A binder for this site must satisfy two kinds of chemistry at once. The target, a UPF0033 domain-containing protein from Thiotrichales, presents nonpolar side chains on its helices and loops, interspersed with charged groups that are costly to take out of water without a partner. The binder is an antibody Fv, and every structure and change in binding described here comes from computation, not experiment.

Target sequence: MKELNLERLLCPMPVIKTQNMLKTMSSGELLKVICTDPGTMYDIPAWCKVNDYKLVESKEIDTKFEFTIGVK

Starting design: VH: EVQLVESGGGLVQPGRSLKLSCLASGSTSGIQGMKWIRQAPGKGLEWVASIYTDEDETYYADTVKGRFTISRDNARNTLYLQMTSLRSEDTALYYCAADLESPKPGKLEFWGPGTVVTVSS VL: EIVLTQSPTTMAASPGEKVTLNCLASSSVIYITWYQQKSGASPKLWIYGVRILESGVPNRFSGSGSGTSYSLAISSMEAEDVATYYCLHITLSLIETFGAGTKLELK

Folding the sequences together gives this model.
Amino acid sequence: MKELNLERLLCPMPVIKTQNMLKTMSSGELLKVICTDPGTMYDIPAWCKVNDYKLVESKEIDTKFEFTIGVK
Amino acid sequence: EVQLVESGGGLVQPGRSLKLSCLASGSTSGIQGMKWIRQAPGKGLEWVASIYTDEDETYYADTVKGRFTISRDNARNTLYLQMTSLRSEDTALYYCAADLESPKPGKLEFWGPGTVVTVSS
Amino acid sequence: EIVLTQSPTTMAASPGEKVTLNCLASSSVIYITWYQQKSGASPKLWIYGVRILESGVPNRFSGSGSGTSYSLAISSMEAEDVATYYCLHITLSLIETFGAGTKLELK
Repeated sequence: MKELNLERLLCPMPVIKTQNMLKTMSSGELLKVICTDPGTMYDIPAWCKVNDYKLVESKEIDTKFEFTIGVK
Repeated sequence: EVQLVESGGGLVQPGRSLKLSCLASGSTSGIQGMKWIRQAPGKGLEWVASIYTDEDETYYADTVKGRFTISRDNARNTLYLQMTSLRSEDTALYYCAADLESPKPGKLEFWGPGTVVTVSS
Repeated sequence: EIVLTQSPTTMAASPGEKVTLNCLASSSVIYITWYQQKSGASPKLWIYGVRILESGVPNRFSGSGSGTSYSLAISSMEAEDVATYYCLHITLSLIETFGAGTKLELK
């Protein structure tokens, strides 16, 4: 599973970097994304829904936000 | 805490050029993006251009693309806006703004007081 | 190109009243920011990420919305809330667009 560390990046940069990584990935692959900007808890799920990527899991651990995103 | 001070505004004729500067001071190491926003007298806000510190990527409003260039000098903590082919509709108060990561997770944004550009024949 | 339409253009409210300012996008968006600008002052970032209050913003303010319809609400108007409020959209190509603003006045 690929991992993308976007800690300390401010919105909207986490969504942009996530989009760029996912575009390079194949159907069935998973991407783990790690963020710290609280805006990502809204932005990442909303982006996934609009762009038809599967949000497998989202969770807050300590002061970080983790997202697992599937390429359909 | 970041303080921003713009300079370089003035009265110029249409078709001429002007270069604006924005000096950033204080805890500037956390700046992730800087931008120019303008406000014509009695009007609303209009975004002009942005630069992001990651790879110095630049972005422009359609109304200024090809005429204005945003750049920065990291060593001097200064943002620039090189304006060419100025038009009367470019008359505005030009603000500099900077986005920072705060010590607590989240976004902070600081603005300068602005510098006035008047384009008139 | 996304157009943001703010309504009403001007609004007056008495102290203690609930205030709602609207921002309508011409097509679906996922990222709306709000700015407060008092007369003679630089704008201040007020709400980002649709609903995240900037540091120092009173808890009486809230942001909400999805799709094309977004709002800034004040649960109880105070005199210090008199300002012009702008919504802003930032695209994933990092292009920014402001609404025309709503001027909030004290009745």

Binder residues are marked VH or VL and numbered sequentially along each chain; unmarked residues belong to the target. Each step alters the best design so far, called the parent.

The first step is VH p.Ser102Asp, at a CDR-H3 serine with no lasting target contact. It is predicted to be severely damaging and is dropped. No reliable bound arrangement emerges, so contacts cannot explain the loss.

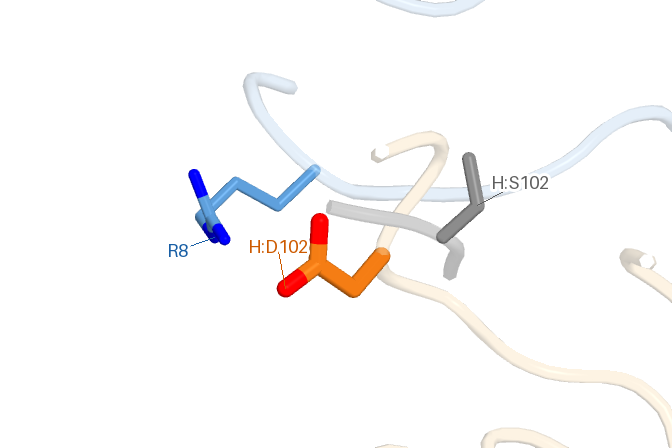
VH p.Ser102Asp is overlaid on the parent's pose near Arg8, with the old side chain gray, the new one orange and target residues blue. Each close-up shows one of several predicted models, with close polar atoms joined by dashes; only those that persist from model to model count as bonds in the text.

In the same loop, VH p.Pro105Tyr replaces a proline that grazes Thr36 and Pro38. The swap is predicted to impair binding greatly, and the parent stays. The variant cannot be placed with confidence; perhaps the loop has no room for an aromatic ring here.

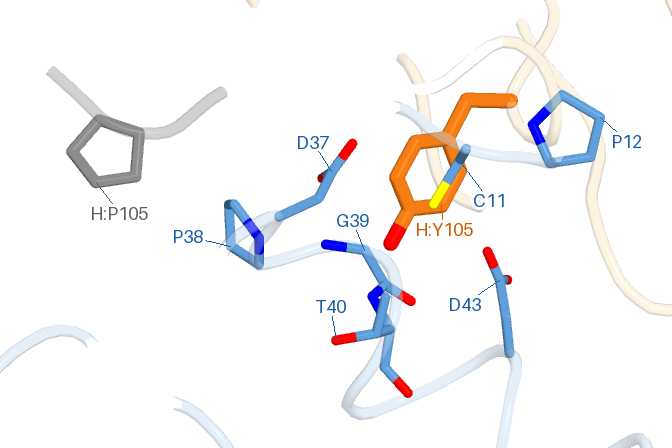
VH p.Pro105Tyr is overlaid on the parent's pose near Asp37, Pro38 and Gly39.

Next, VH p.Asp99Glu/p.Pro105Ala joins VL p.Val50Arg. The aspartate brushes Leu10, the proline skims Thr36 and Pro38, and the valine rests against Tyr42. Predicted to be highly damaging, the set is discarded. With no dependable model of the complex, blame cannot be assigned to one swap.

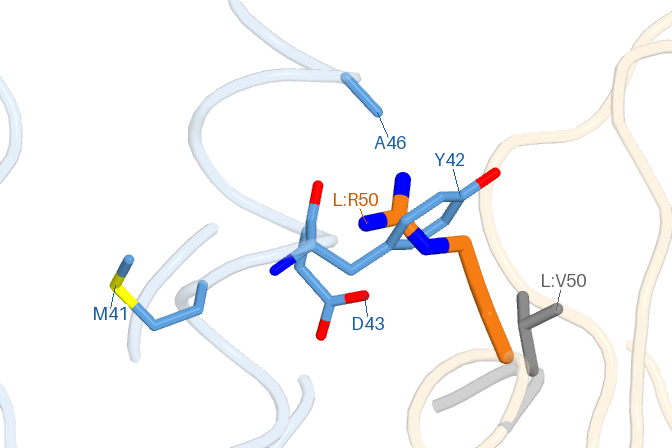
VL p.Val50Arg is overlaid on the parent's pose beside Met41, Tyr42, Asp43 and Ala46.

VL p.Tyr31Phe removes the hydroxyl from a CDR-L1 ring lying against Cys11 and Asp43. This is predicted to improve binding greatly, and the variant becomes the parent. The ring now meets Pro12 and Val15 as well as Asp43. VL Tyr48 settles against Asp37 and Gly39, and VL Tyr70 hydrogen-bonds to Tyr42, although VL Arg51 loosens from Tyr42 and VL Leu92 from Val15. Without a hydroxyl needing water or a partner, the ring probably sits more easily on the nonpolar patch.

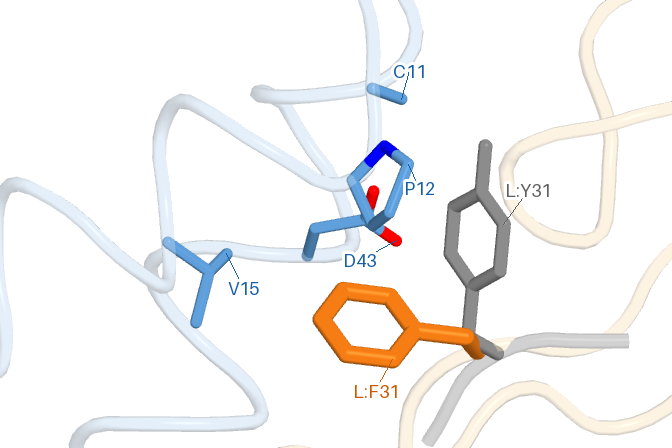
VL p.Tyr31Phe is shown with Cys11, Pro12, Val15 and Asp43.

VH p.Gly106Arg puts a long cationic side chain where glycine lightly touches Leu10, Asp37 and Pro38. The step is predicted to be very damaging and is not kept. No trustworthy pose results, possibly because this version of the loop relies on glycine's small size or flexibility.

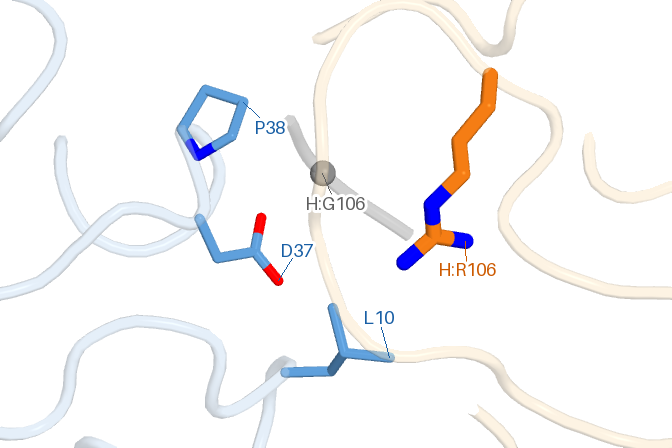
VH p.Gly106Arg is overlaid on the parent's pose near Leu10, Asp37 and Pro38.

VH p.Leu100Phe enlarges a residue that only grazes Leu10. It is predicted to impair binding sharply, so leucine stays. The ring does no more than graze Leu10 either. VH Ser102 gains backbone hydrogen bonds with Arg8 and Thr36, and VH Pro103 meets Thr36, but VH Lys107 loses Leu10 and its bond to the Cys11 backbone. The bulk seems to shift the loop into a poorer set of contacts.

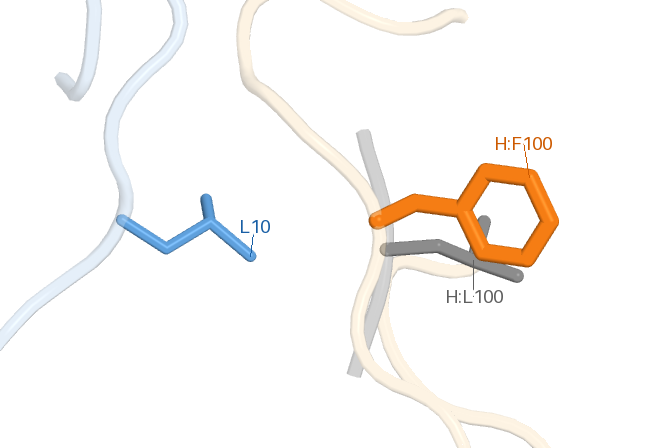
VH p.Leu100Phe is shown beside Leu10.

In VL p.Tyr48Trp/p.Ile52Val/p.Leu92Ala, the outgoing tyrosine hydrogen-bonds to Asp37 and lies against it and Gly39, the isoleucine covers Pro38, and the leucine touches Ile16 and Trp47. The combination is predicted to be severely damaging and is abandoned. Its pose is uncertain, though losing both the hydroxyl and nonpolar surface is a plausible cause.

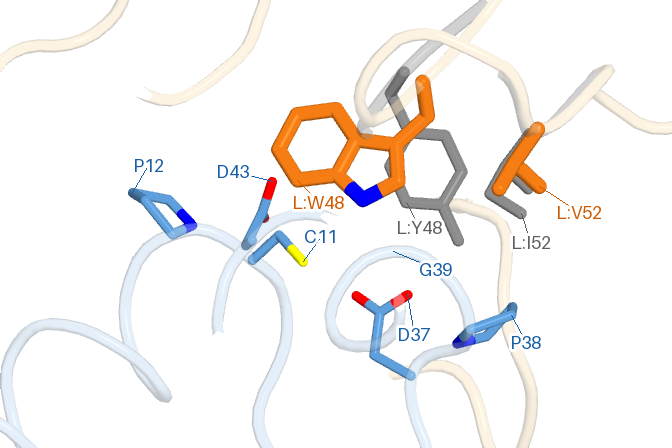
VL p.Tyr48Trp/p.Ile52Val is overlaid on the parent's pose around Asp37, Pro38 and Gly39.

VH p.Glu101Pro/p.Pro105Gly replaces a glutamate that lies against Arg8 and Leu10, forming a salt bridge with the former, and the proline skimming Thr36 and Pro38. The pair is predicted to be advantageous and is carried forward. The new proline keeps the packing without the salt bridge, the glycine brushes Arg8, Leu10, Thr36 and Asp37, and the backbone of VH Pro103 gains a hydrogen bond to Arg8. Relocating the loop's stiffness may improve its fit, although neither swap is tested alone.

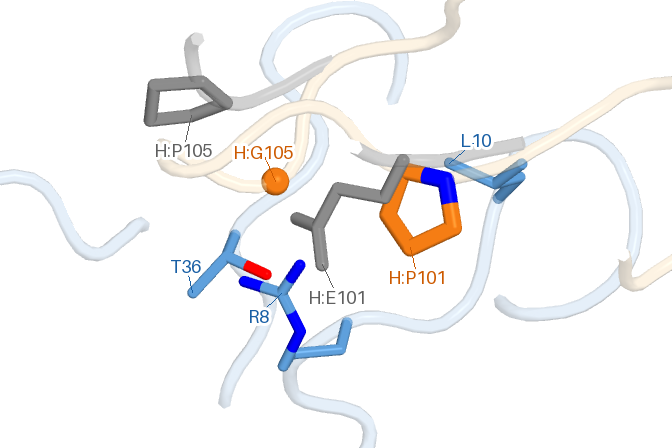
VH p.Glu101Pro/p.Pro105Gly is shown with Arg8, Leu10 and Thr36.

Another step combines VH p.Asp54Glu with VL p.Phe31Asp/p.Leu92Lys. In the parent, the aspartate pairs with Lys17, the phenylalanine contacts Pro12, Val15 and Asp43, and the leucine meets Trp47. Together the swaps are predicted to impair binding heavily, and none is kept. The salt bridge survives, but VL Asp31 leaves the nonpolar patch and sits close to the like charge of Asp43, while VL Lys92 makes only glancing contacts. Repulsion and lost packing probably both contribute.

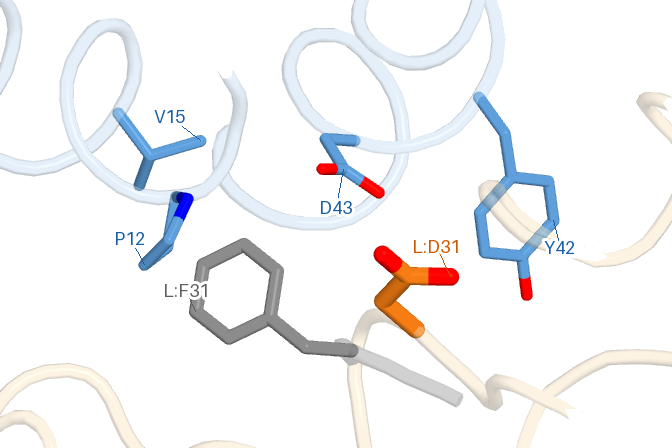
VL p.Phe31Asp is shown among Pro12, Val15, Tyr42 and Asp43.

VH p.Asp54Tyr/p.Leu100Ser/p.Gly105Asp alters the salt-bridge partner of Lys17, the leucine grazing Leu10, and the glycine near Arg8 and Thr36. The result is predicted to be highly damaging, leaving the parent in place. The tyrosine hydrogen-bonds to Lys17, and new salt bridges join VH Glu55 to Lys17 and VH Asp105 to Arg8, yet VH Pro103 loses its backbone bond to Arg8. Added ion pairs apparently need not make up for a disturbed loop.

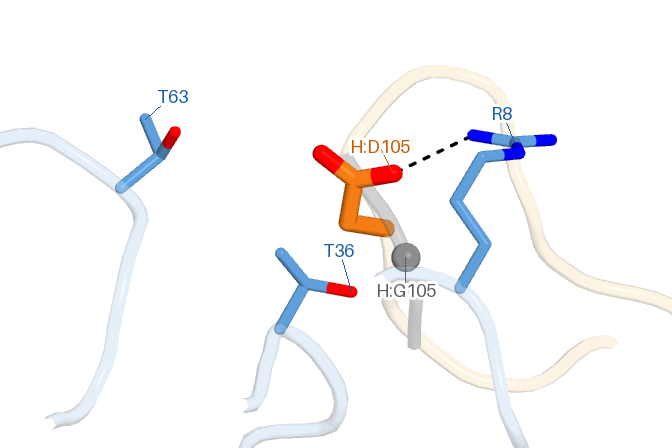
VH p.Gly105Asp is shown with Arg8, Thr36 and Thr63.

VH p.Ser102Asp now returns in a parent whose serine makes a backbone hydrogen bond to Arg8. It is predicted to impair binding greatly and is set aside. The aspartate finds no stable contact, and hydrogen bonds vanish between VH Pro103 and Arg8, VH Lys107 and Cys11, and VL Tyr48 and Asp37. The disturbance appears to spread beyond the swapped residue.

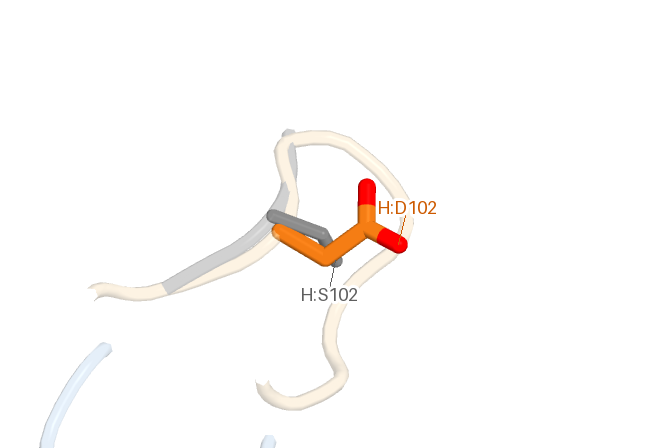
VH p.Ser102Asp is shown with no target residue near enough to draw.

VH p.Leu100Ala trims the leucine at the edge of Leu10. This swap is predicted to be tolerated, with essentially no change, and the parent is retained. Alanine still grazes Leu10, while VH Asp99 now packs against that residue. The longer side chain seems to contribute little.

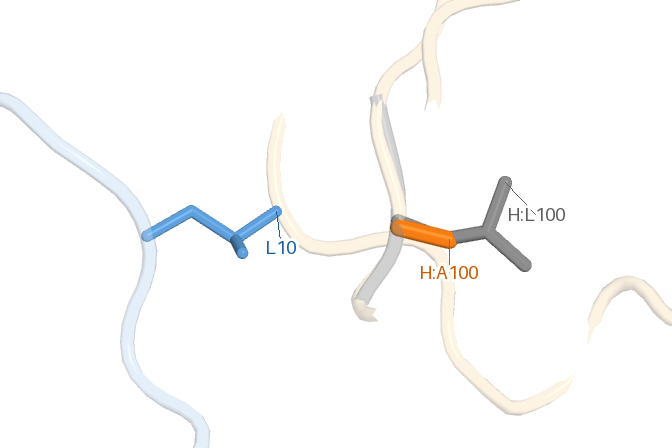
VH p.Leu100Ala is shown beside Leu10.

VL p.Tyr48Ser/p.Arg51Tyr/p.Leu92Asp changes the tyrosine on Asp37 and Gly39, an arginine brushing Met41 and Tyr42, and the leucine on Trp47. The trio is predicted to be very damaging and goes no further. No convincing complex is modelled; removing the ring at VL 48 and bringing a charge toward nonpolar surface could each be costly.

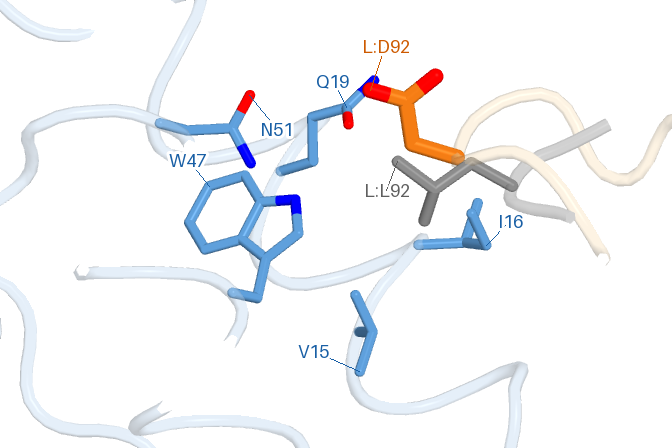
VL p.Leu92Asp is shown with Val15, Ile16, Gln19, Trp47 and Asn51.

VH p.Gly105Ser comes with VL p.Ser28Ala/p.Phe31Trp. The glycine lightly touches the target around Arg8 and Thr36, the serine has no steady partner, and the phenylalanine lies on Pro12, Val15 and Asp43. These swaps are predicted to impair binding severely and are dropped. Tryptophan keeps the ring's contacts, but CDR-H3 loses hydrogen bonds to Arg8 and Cys11. That may implicate the loss of glycine, though the larger ring cannot be excluded.

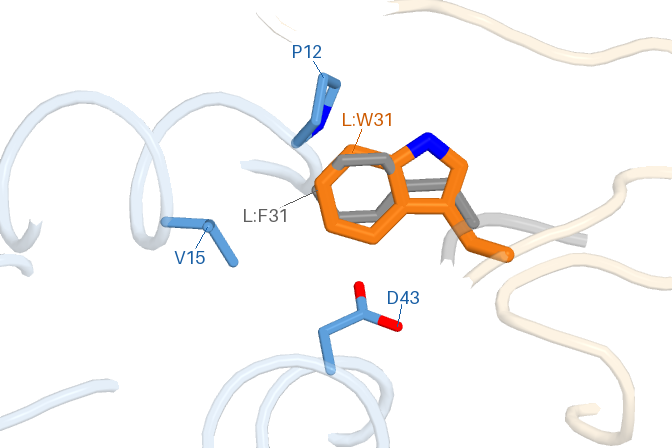
VL p.Phe31Trp is shown against Pro12, Val15 and Asp43.

VL p.Gly49Pro stiffens CDR-L2 where glycine skirts Gly39, Tyr42 and Asp43. Proline here is predicted to be strongly damaging, so glycine remains. The new residue presses on Gly39, but VL Tyr48 loses that contact, VL Tyr70 its bond to Tyr42, and VL Leu92 its packing on Trp47. Despite gains at Pro12 and Val15, the ring likely unsettles how VL sits.

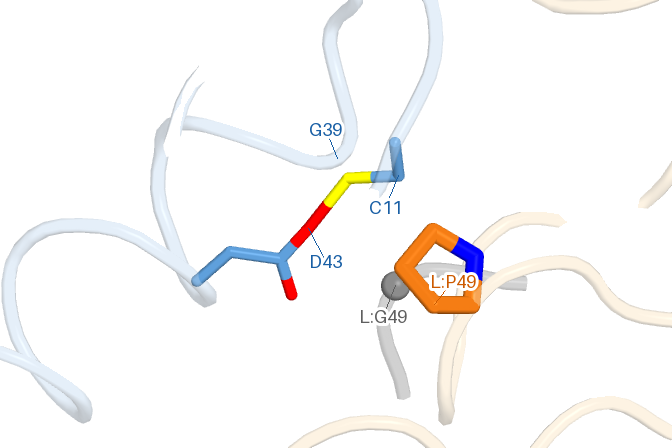
VL p.Gly49Pro is shown near Cys11, Gly39 and Asp43.

VH p.Ser102Asp/p.Gly106Arg is combined with VL p.Ile52Val. The serine's backbone bonds to Arg8, the glycine skims Leu10 and Thr36 through Pro38, and the isoleucine rests on Pro38. This step is predicted to improve binding and supplies the new parent. Aspartate keeps the backbone bond, and both arginine and valine lie against Pro38. VH Asp99 gains Leu10, VL Ile90 gains Pro12, and VL Leu94 gains Met13. Since the aspartate alone fares badly on the same parent, its companions evidently alter its effect. The arginine may in turn benefit from them or from the glycine now at VH 105.

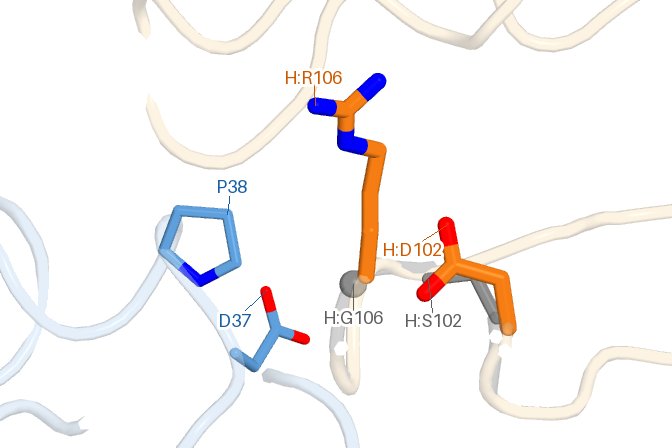
VH p.Ser102Asp/p.Gly106Arg is shown with Asp37 and Pro38.

VL p.Leu94Phe enlarges the CDR-L3 residue touching Met13. It is predicted to be damaging, and the parent stands. The ring reaches Pro12, Met13 and Ile16, and VL Ile30 gains Ala46, so the contacts do not account for the decline.

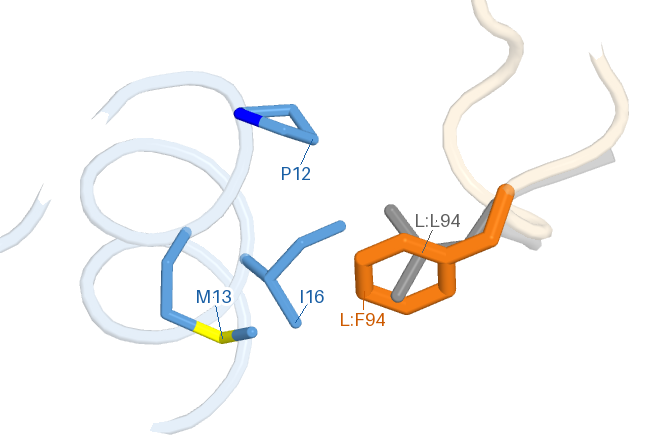
VL p.Leu94Phe is shown with Pro12, Met13 and Ile16.

VH p.Leu100Lys/p.Pro103Glu places charges at the leucine grazing Leu10 and the proline whose backbone bonds to Arg8. The pair is predicted to be tolerated, leaving binding about level, and is not adopted. Both contacts persist, presumably because neither depends much on the side chain.

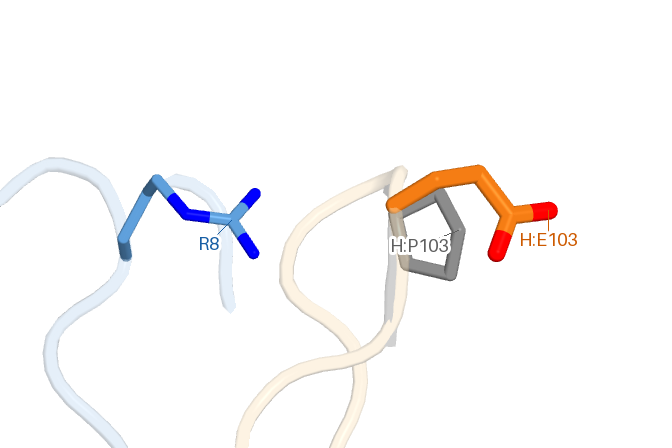
VH p.Pro103Glu is shown beside Arg8.

The best design carries VH p.Glu101Pro/p.Ser102Asp/p.Pro105Gly/p.Gly106Arg and VL p.Tyr31Phe/p.Ile52Val, and is predicted to bind far better than the start, in a confidently modelled complex.

Final design: VH: EVQLVESGGGLVQPGRSLKLSCLASGSTSGIQGMKWIRQAPGKGLEWVASIYTDEDETYYADTVKGRFTISRDNARNTLYLQMTSLRSEDTALYYCAADLPDPKGRKLEFWGPGTVVTVSS VL: EIVLTQSPTTMAASPGEKVTLNCLASSSVIFITWYQQKSGASPKLWIYGVRVLESGVPNRFSGSGSGTSYSLAISSMEAEDVATYYCLHITLSLIETFGAGTKLELK

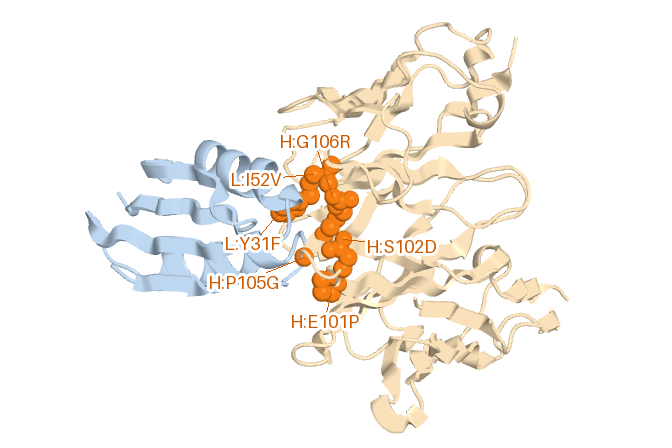
The final complex has the target in pale blue and the binder in pale orange, with side chains that differ from the start as orange spheres.

For this target, the predictions most clearly favor a plain phenyl ring at VL 31, over Pro12 and Val15. Aliphatic side chains at VL 30, 50, 52, 90, 92 and 94 cover the surrounding Trp47, Tyr42, Pro38, Pro12, Ile16 and Met13. Polar groups supply the anchors: VL Tyr48 to Asp37, VL Tyr70 to Tyr42, VH Asp54 to Lys17, and VH Gln32 and VH Lys107 to the backbone between Arg8 and Cys11.

In CDR-H3, the predictions favor a shape that offers backbone hydrogen bonds to Arg8 over salt bridges to it. Proline at VH 101 with glycine at VH 105 suits that shape, while VH Asp102 and VH Arg106 are favored only as tried together with VL Val52. The predictions argue against phenylalanine at VH 100 or VL 94 and proline at VL 49. Less firmly, because the evidence comes from combined swaps, they also disfavor charge at VL 31 or VL 92 and any loss of VL Tyr48.